Minibinder substitutions against a MobA-like NTP transferase domain

The target was a MobA-like NTP transferase domain-containing protein from Pseudomonadota.

Target sequence: MNTAAPPQPLRTGVLILAAGAGRRMGGRAKCLLEVQGQSLLERLVRSVRSVGLHTPVLVLGHHSAQIQAHLAQWPAHLVPRQVVNPEPEDDPASSLHLGLHALDDDVQAVMVLLADQALIDAADIGAVLDAFQRRPPGCRVLMPMVNGVPGHPVVFDASVRANLLAAPGTSLRQWRAAHRQATLPWVVDNPHYTRDLDTPDDLDALARDTGWVCRWPESTTGVNTDPGSG

Starting binder sequence: MELSEEDEEIYEEVLEELEEKVDEFLKELGKNPDFDEDDFFAILHKINQKIIEEVDENELSEESEYKLKVEISRYLQEKFEKLKKKQ

Co-folded model of the target and the binder:
Amino acid sequence: MNTAAPPQPLRTGVLILAAGAGRRMGGRAKCLLEVQGQSLLERLVRSVRSVGLHTPVLVLGHHSAQIQAHLAQWPAHLVPRQVVNPEPEDDPASSLHLGLHALDDDVQAVMVLLADQALIDAADIGAVLDAFQRRPPGCRVLMPMVNGVPGHPVVFDASVRANLLAAPGTSLRQWRAAHRQATLPWVVDNPHYTRDLDTPDDLDALARDTGWVCRWPESTTGVNTDPGSG
Amino acid sequence: MELSEEDEEIYEEVLEELEEKVDEFLKELGKNPDFDEDDFFAILHKINQKIIEEVDENELSEESEYKLKVEISRYLQEKFEKLKKKQ
């Protein structure tokens, strides 16, 4: 039941899922792609912070060591809380559940972001939050939908978090399928919400569409070589 | 997935009924001179509940449900914006 509380933003916990293997991108940690000299992960964390959200919980897996080495170079106040999924492919819901456990107990809403969505920015995040805050009673999940495709970020309330934590192994997609009436599909024309970086063709399209200089970080093998151009 | 020929016929009938329902919701909304975007989301929620009922009653596919949600959301958005401009 809605109370006559003041119009204040919900205390929203943020999860960034970055546990994937990147198999169709040569086994690379996709969130470490550098665009205009900055990793996608750093861009995303800064976008979250610029909207006024708390520092996210970052769920790692396949590339945890490499990503943690990258994070160690950040200013301390930007470094997200980290959770490492030791078996990221055993249970499709396991990364989400680890992230949900790591959030503060008193969050009123949870936003789930995917680390491979290169085009998500602060305005995109803010629009999803605004839509969630405008949701009617009975709507527990807000999800952008672009050309019939569900997207991210997805936002859901504390009751959905509680349901998922009580049912280990249940993915958000499975939960939504069982609770179709509790999800508001927010139809929008913004392809940022569904565009991910999965294959080399996606990377080529990203560079072409944005004009960004995109570069994978070099390995730090320790062998002394001259810096290569071209 | 393509819709079956039978699903396509049922789909079009359901779509027409849902559009009529949107028109009904907006007619009632138009009686309130101070409606805003909160009302848009309330109607969207109501029509999504109706879509679920129709999909279940007519045994339509998950793909049809998603198509209905997209088409009806756009229909609602267009009609709502027209109604709002008359404020």
């Amino acid at each position: 039941m809605n109370t006559a509380a003041p119009p204040q933003p919900l205390r929203t916990g943020v999860l960034i899922l970055a546990a994937g293997a990147g198999r169709r991108m040569g086994g690379r940690a996709k969130c470490l792609l550098e665009v205009q000299g900055q990793s996608l992960l750093e861009r995303l964390v800064r976008s979250v912070r610029s909207v006024g959200l708390h520092t996210p919980v970052l769920v790692l897996g396949h590339h945890s060591a490499q990503i943690q080495a990258h994070l160690a170079q950040w200013p301390a106040h930007l470094v997200p809380r980290q959770v490492v999924n030791p078996e990221p492919e055993d249970d499709p819901a396991s990364s989400l559940h680890l992230g949900l456990h790591a959030l503060d107990d008193d969050v009123q809403a949870v936003m789930v972001l995917l680390a491979d969505q290169a085009l998500i920015d602060a305005a995109d995040i803010g629009a999803v939050l605004d839509a969630f805050q405008r949701r009617p009673p009975g709507c527990r999940v807000l999800m952008p939908m672009v050309n019939g495709v569900p997207g991210h970020p997805v936002v859901f309330d504390a009751s959905v978090r509680a349901n998922l934590l009580a049912a280990p192994g249940t993915s958000l997609r499975q939960w939504r399928a069982a609770h179709r009436q509790a999800t508001l599909p927010w139809v929008v024309d913004n392809p940022h919400y569904t565009r991910d970086l999965d294959t080399p063709d996606d990377l080529d399209a990203l560079a072409r569409d944005t004009g960004w200089v995109c570069r994978w970080p070099e390995s730090t093998t320790g062998v002394n070589t001259d810096p290569g151009s071209g | 997935m393509e819709l079956s020929e039978e699903d396509e016929e049922i789909y079009e009938e359901v779509l027409e009924e849902l559009e009529e329902k949107v028109d009904e919701f907006l007619k009632e909304l138009g009686k309130n001179p101070d409606f805003d975007e909160d009302d848009f989301f309330a109607i969207l929620h109501k029509i999504n509940q109706k879509i679920i009922e129709e999909v279940d009653e007519n045994e339509l596919s998950e793909e049809s449900e998603y198509k209905l949600k997209v088409e009806i959301s756009r229909y609602l958005q267009e009609k709502f914006e027209k109604l709002k401009k008359k404020q």

All structures and binding effects described here were computed rather than measured.

The first design combined Asn48Glu and Glu65Ser. Binder Asn48, in helix 2, had rested against target Pro185, and Glu65, in helix 3, had formed a salt bridge with target Arg180. Our model estimated that the pair diminished binding. The complex could not be placed reliably. Losing the salt bridge and putting a charge beside a nonpolar proline were both plausible costs.

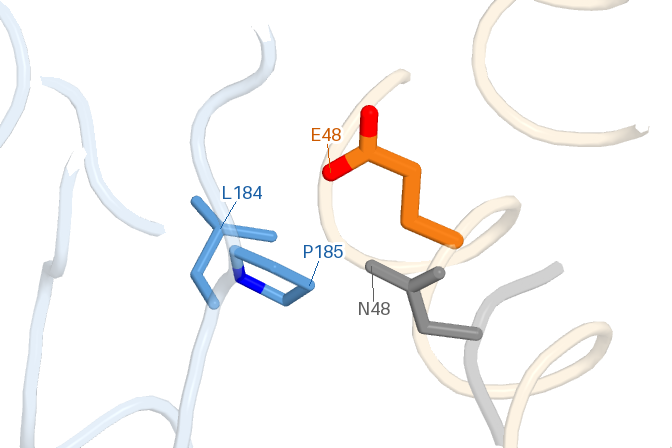
Asn48Glu overlaid on the parent pose near target Leu184 and Pro185, with the old side chain gray, the new one orange and target residues blue. Dashes in these pictures mark polar contacts in a single prediction; a bond that most other predictions lack is treated as absent in the text.

Glu8Arg and Arg74Tyr came next. Binder Glu8, in helix 1, had no persistent target contact, while Arg74, in helix 3, had paired with target Asp189. Predicted affinity was about level, and the parent sequence was kept. Arg8 made no lasting contact either. Tyr74 lay against target Val187 and hydrogen-bonded to Asp189, and binder Gln77 gained a hydrogen bond to the Val187 backbone. These contacts may have offset the lost salt bridge.

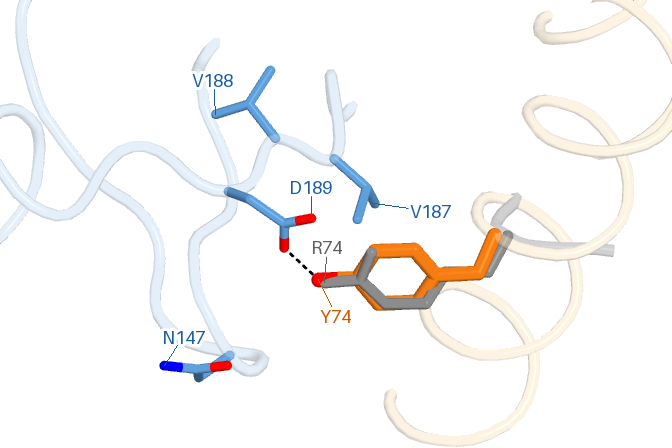
Arg74Tyr with target Asn147, Val187, Val188 and Asp189.

Another design carried Val55Gln and Arg74Asp. Binder Val55, in helix 2, had only grazed target Arg180, and Arg74 had paired with Asp189. The expected effect was to weaken binding. No dependable pose emerged, perhaps because Asp74 turned the attraction to Asp189 into repulsion.

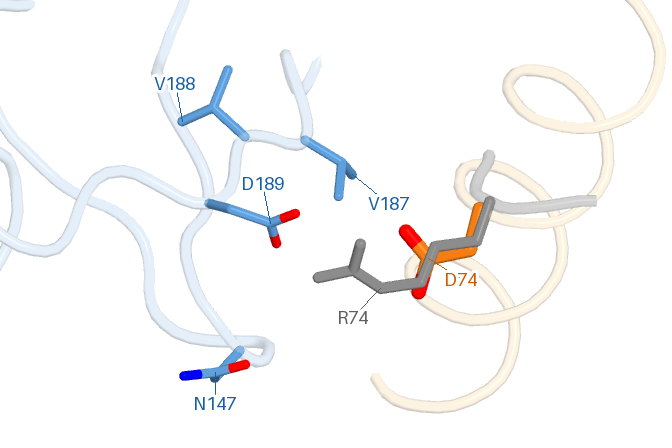
Arg74Asp overlaid on the parent pose near target Val187 and Asp189.

Phe41His and Asp56Phe both altered helix 2. Binder Phe41 had nestled against target Ala131, Arg134 and Trp186, and Asp56 had formed a salt bridge with Arg180. Our model estimated little change in binding, and the parent sequence stayed. The binder, however, took a different pose. His41 hydrogen-bonded to the backbone of target Arg208 and touched Asp209, while Phe56 found no steady partner. The result therefore did not show that the original site tolerated either substitution.

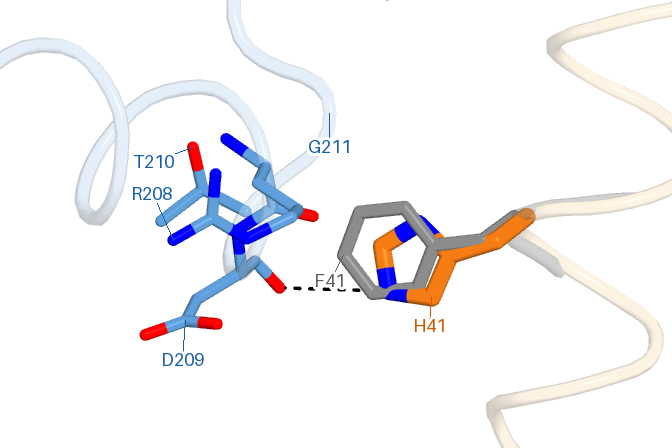
Phe41His near target Arg208 and Asp209, with the old binder overlaid on the new pose.

Phe41Arg was tried with Ser73Thr. Binder Phe41 had sat against target Ala131, Arg134 and Trp186, and Ser73, in helix 3, against Val187. Predicted affinity went down, and the model settled on no clear arrangement. Arg41 would have replaced a nonpolar ring with a positive charge beside Arg134, probably a greater disturbance than threonine's extra methyl group.

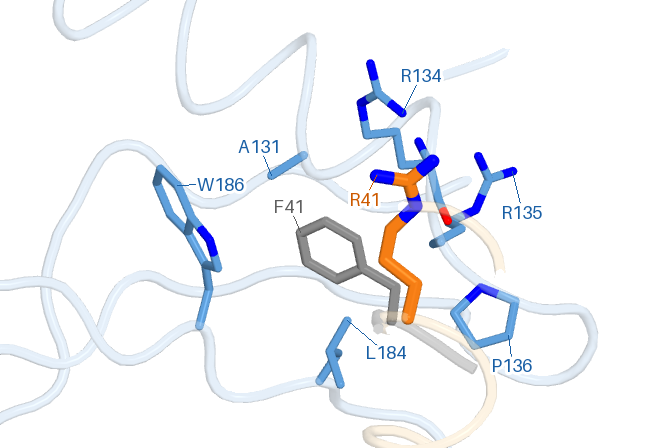
Phe41Arg overlaid on the parent pose near target Ala131, Arg134 and Trp186.

The next design joined Phe41Tyr, at the same target patch around Trp186, with Asn48His, where the asparagine had touched target Pro185. The computed effect was weaker binding, with an uncertain pose. Both side chains grew, so crowding was a possible cause, but their effects could not be separated.

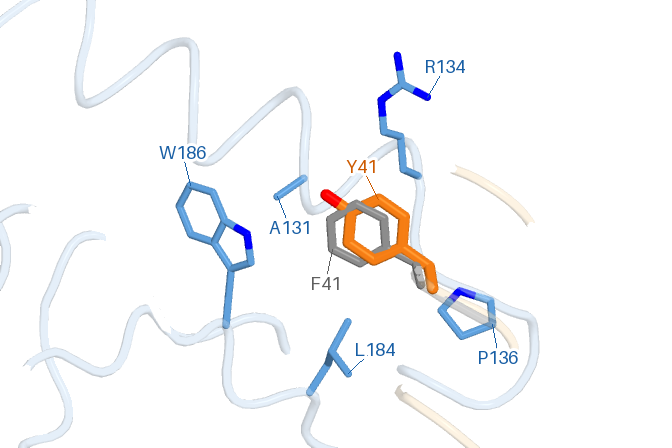
Phe41Tyr overlaid on the parent pose near target Ala131, Arg134 and Trp186.

Asn48Asp and Glu65Gln changed the binder residues that had met target Pro185 and Arg180, respectively. Our model estimated that they diminished binding, and it could not position the binder with confidence. Both substitutions nearly preserved shape, which suggested that charge mattered, whether the one added at position 48 or the one removed at 65.

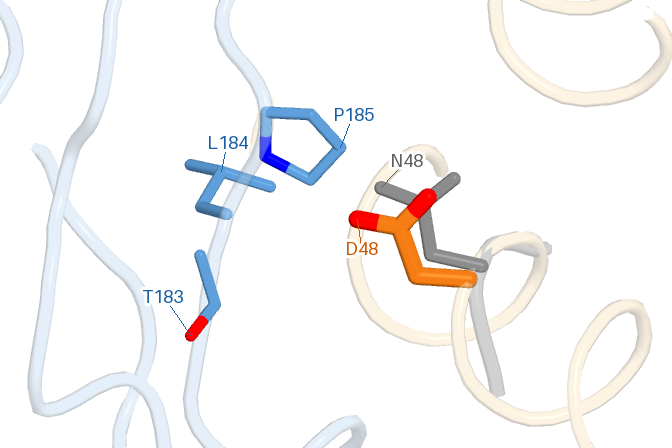
Asn48Asp overlaid on the parent pose near target Thr183, Leu184 and Pro185.

Phe41Tyr was then combined with Arg74Tyr. Binder Phe41 had contacted target Ala131, Arg134 and Trp186, and Arg74 had bridged to Asp189. Predicted affinity fell, and no trustworthy pose was found. Since Tyr74 had been tolerated earlier, the added hydroxyl at position 41 was the likelier cause.

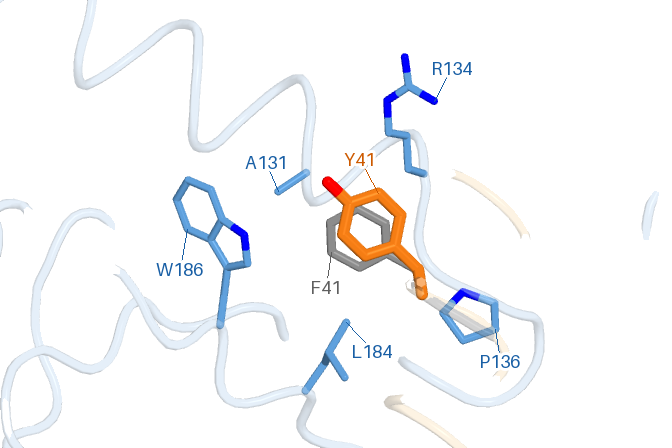
Phe41Tyr overlaid on the parent pose among target Ala131, Arg134, Pro136, Leu184 and Trp186.

His45Asp and Asn48Gln lay about a turn apart in helix 2. Binder His45 had leaned on target Pro136, and Asn48 on Pro185. The pair was expected to weaken binding, and the complex was left unresolved. A small, charged aspartate probably made a poor partner for the proline ring, although Gln48 may have contributed.

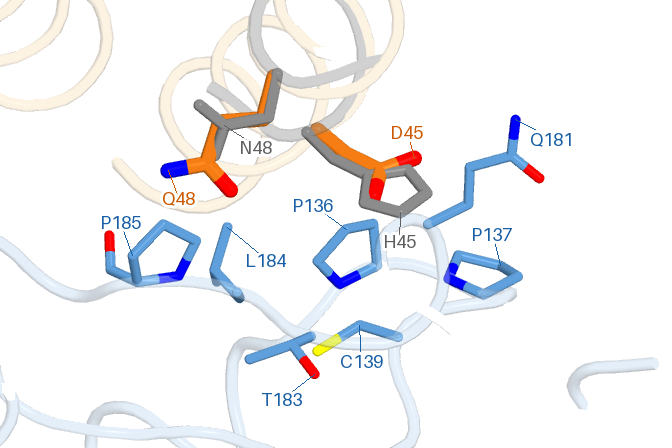
His45Asp and Asn48Gln overlaid on the parent pose near target Pro136, Leu184 and Pro185.

Ile52Gln and Glu65Lys followed. Binder Ile52, in helix 2, had lain along target Arg180 and Gln181, and Glu65 had paired with Arg180. Our model estimated reduced binding and gave no reliable placement. The design likely disturbed Arg180 in two ways, by removing a hydrophobic neighbor and by presenting a like charge.

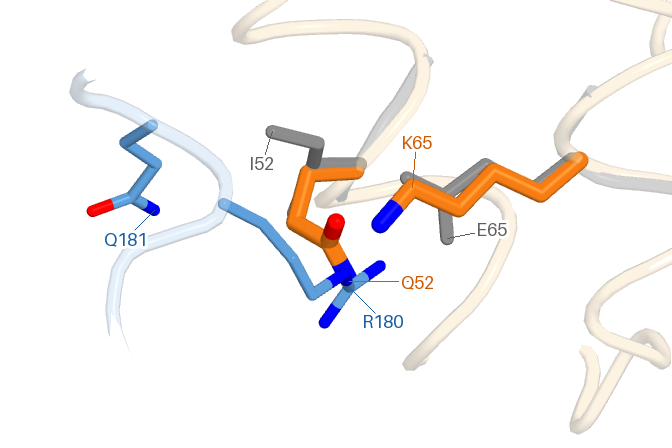
Ile52Gln and Glu65Lys overlaid on the parent pose near target Arg180 and Gln181.

His45Phe was paired with Gln87Arg. Binder His45 had touched target Pro136, while Gln87, at the C terminus, had no regular partner. Predicted affinity rose sharply, and this design became the parent sequence. Phe45 fitted against target Pro136, Gly138, Cys139, Gln181 and Leu184. Binder Asn48 now met Leu184, and Gln77 hydrogen-bonded to the Val187 backbone. Arg87 made no steady contact, so the likely explanation was that the larger, nonpolar ring filled a mostly hydrophobic hollow, though His45Phe was never tried alone.

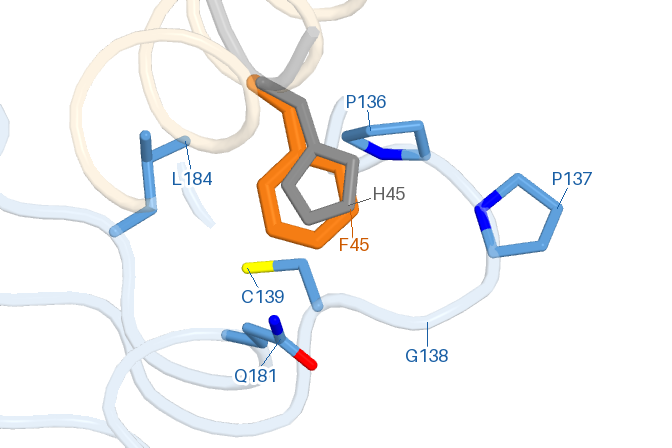
His45Phe with target Pro136, Gly138, Cys139, Gln181 and Leu184.

Phe45Val and Ile52Phe were made on this new parent. Binder Phe45 had occupied the hollow between target Pro136 and Leu184, and Ile52 had flanked Arg180 and Gln181. The computed effect was to weaken binding greatly, and no clear pose remained. Valine was probably too short to fill the hollow, while Phe52 may have been too bulky.

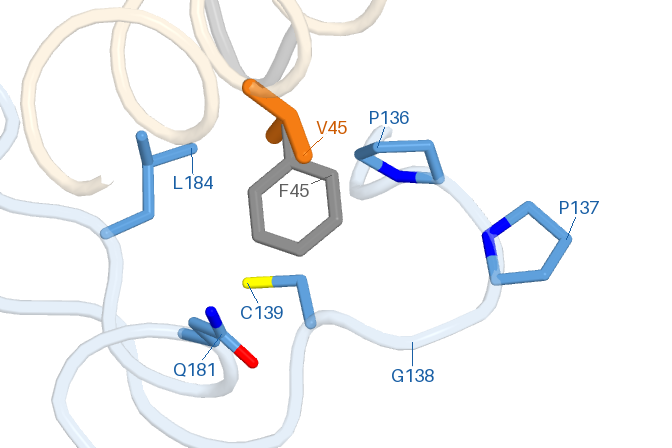
Phe45Val overlaid on the parent pose near target Pro136, Cys139 and Leu184.

Leu44Phe and Asn48Leu replaced helix 2 residues that had both contacted target Leu184. Our model estimated a large loss of binding, with the binder's position in doubt. Extra bulk may have held the helix away from the target strand, so added hydrophobicity did not appear to be enough.

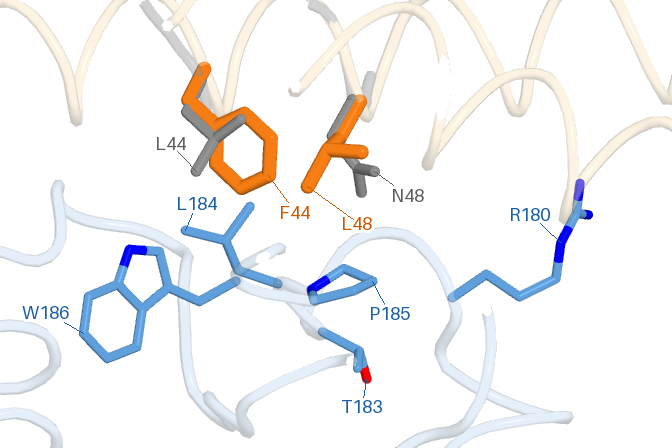
Leu44Phe and Asn48Leu overlaid on the parent pose near target Leu184, Pro185 and Trp186.

The next design carried Asp38Thr and Val55Asp. Binder Asp38, in helix 2, had formed a salt bridge with target Arg134, and Val55 had brushed Arg180. Predicted affinity was roughly flat, and the parent sequence was retained. Thr38 lay against Arg134 and hydrogen-bonded to it, while Asp55 bridged to Arg180. Binder Asp36 also paired with Arg134, and Leu44 reached Trp186. Binder Tyr66 exchanged its Met145 contact for a hydrogen bond to the Asn147 backbone, Asn48 left Leu184, and Gln77 lost its bond to Val187. The gains and losses apparently canceled.

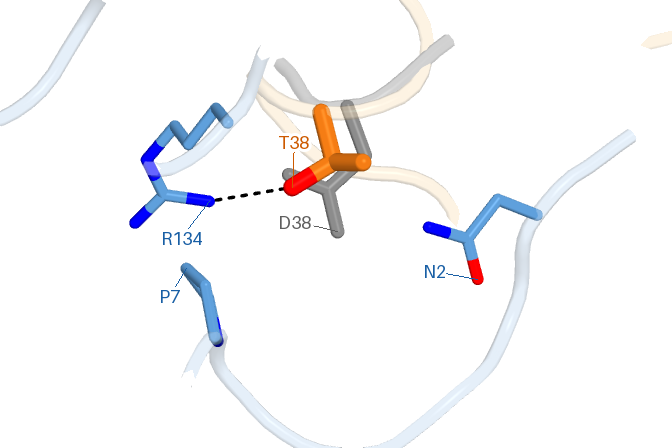
Asp38Thr with target Asn2, Pro7 and Arg134.

Glu37Leu was tried with Phe41Tyr. Binder Glu37, in helix 2, had rested on target Arg134, and Phe41 on Ala131, Arg134 and Trp186. The expected effect was weaker binding. Both new residues kept those contacts, and Tyr41 added a hydrogen bond to Trp186. Binder Asn48 shifted from Leu184 to Pro185, Val70 met Met145, and Arg74 hydrogen-bonded to Asn147. These contacts did not explain the decline, but every design containing Tyr41 had fared worse than its parent.

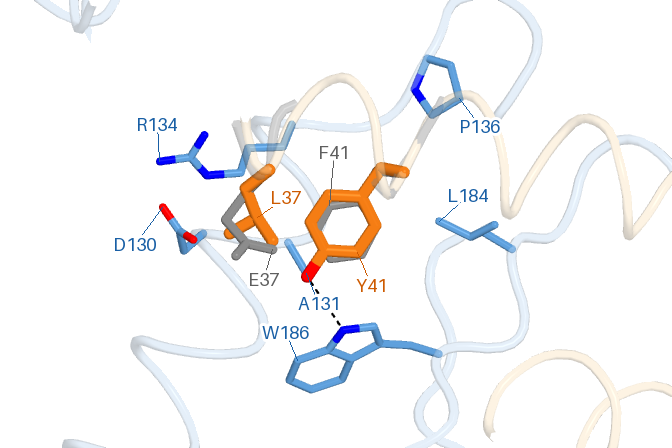
Glu37Leu and Phe41Tyr with target Ala131, Arg134 and Trp186.

Asp38Ser and Arg74Met replaced the binder's salt-bridge partners for target Arg134 and Asp189, respectively. Our model estimated that binding hardly changed, so the parent sequence stood. Ser38 hydrogen-bonded to Arg134, Met74 had no lasting contact, and binder Leu44 reached target Trp186. Neither salt bridge seemed essential.

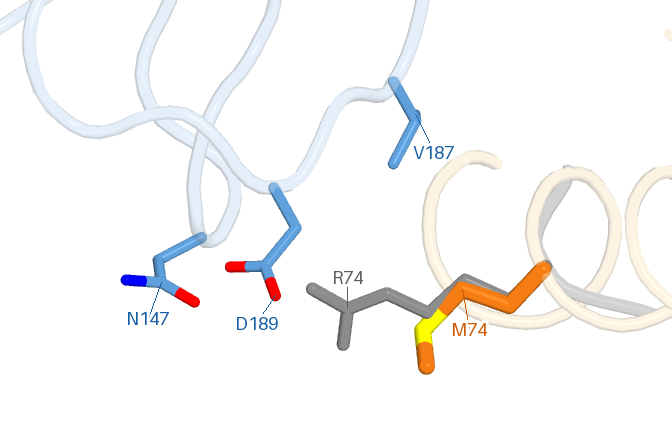
Arg74Met with target Asn147, Val187 and Asp189.

Asp38Asn was combined with Lys69Ile. Binder Asp38 had paired with target Arg134, and Lys69, in helix 3, had only skimmed Pro185 and Val187 in this parent. Predicted affinity went up, and both substitutions were carried forward. Asn38 hydrogen-bonded to Arg134, and Ile69 settled against Pro185. The branched, nonpolar side chain probably suited the proline better than lysine had. Other neutral residues at position 38 had brought no net gain, which pointed toward Ile69, although neither substitution was isolated.

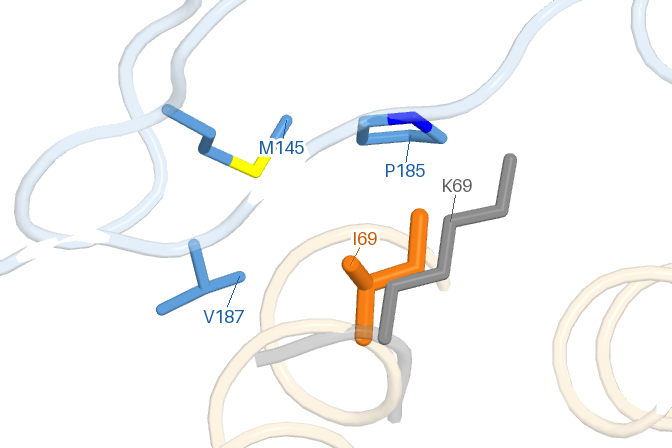
Lys69Ile with target Met145, Pro185 and Val187.

That design, carrying Asp38Asn, His45Phe, Lys69Ile and Gln87Arg, was the best overall. It had a confidently modelled interface and was predicted to bind far better than the starting binder.

Final binder sequence: MELSEEDEEIYEEVLEELEEKVDEFLKELGKNPDFDENDFFAILFKINQKIIEEVDENELSEESEYKLIVEISRYLQEKFEKLKKKR

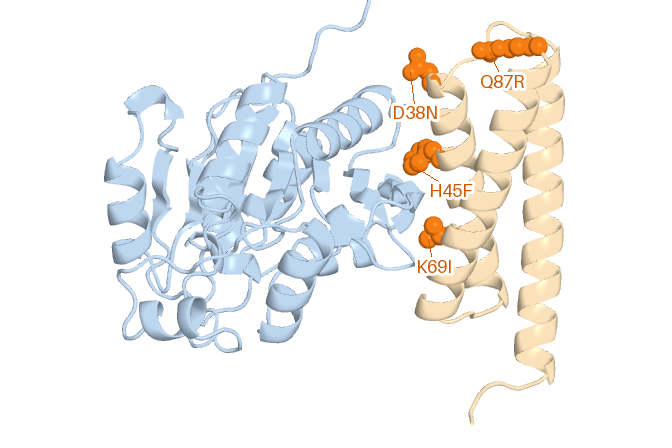
The final complex, with the target pale blue, the binder pale orange and side chains that differ from the start shown as orange spheres.

The predictions favored well-fitted nonpolar side chains on binder helices 2 and 3, around the target strand from Thr183 to Val187. The central ones were Phe45 in the hollow between target Pro136 and Leu184, and Phe41 against Ala131, Arg134 and Trp186. Binder Leu44 and the small, neutral Asn48 suited target Leu184, and Ile69 suited Pro185, with Tyr66 covering Met145 and Pro150 and Ser73 meeting Val187. Around target Arg180, the favored arrangement was Ile52 with acidic residues at binder positions 56 and 65, alongside Gln49 hydrogen-bonded to the Gln181 backbone. The edges were more forgiving: a neutral hydrogen-bonding residue sufficed at position 38, and position 74 accepted arginine, tyrosine or methionine.

With the caution that substitutions were always tried in pairs, the predictions argued against tyrosine or arginine at binder position 41, small or acidic residues at 45, added bulk at 44, and charge or bulk at 48. They also disfavored replacing Ile52, removing the negative charge at 65, and placing an acid at 74 opposite target Asp189.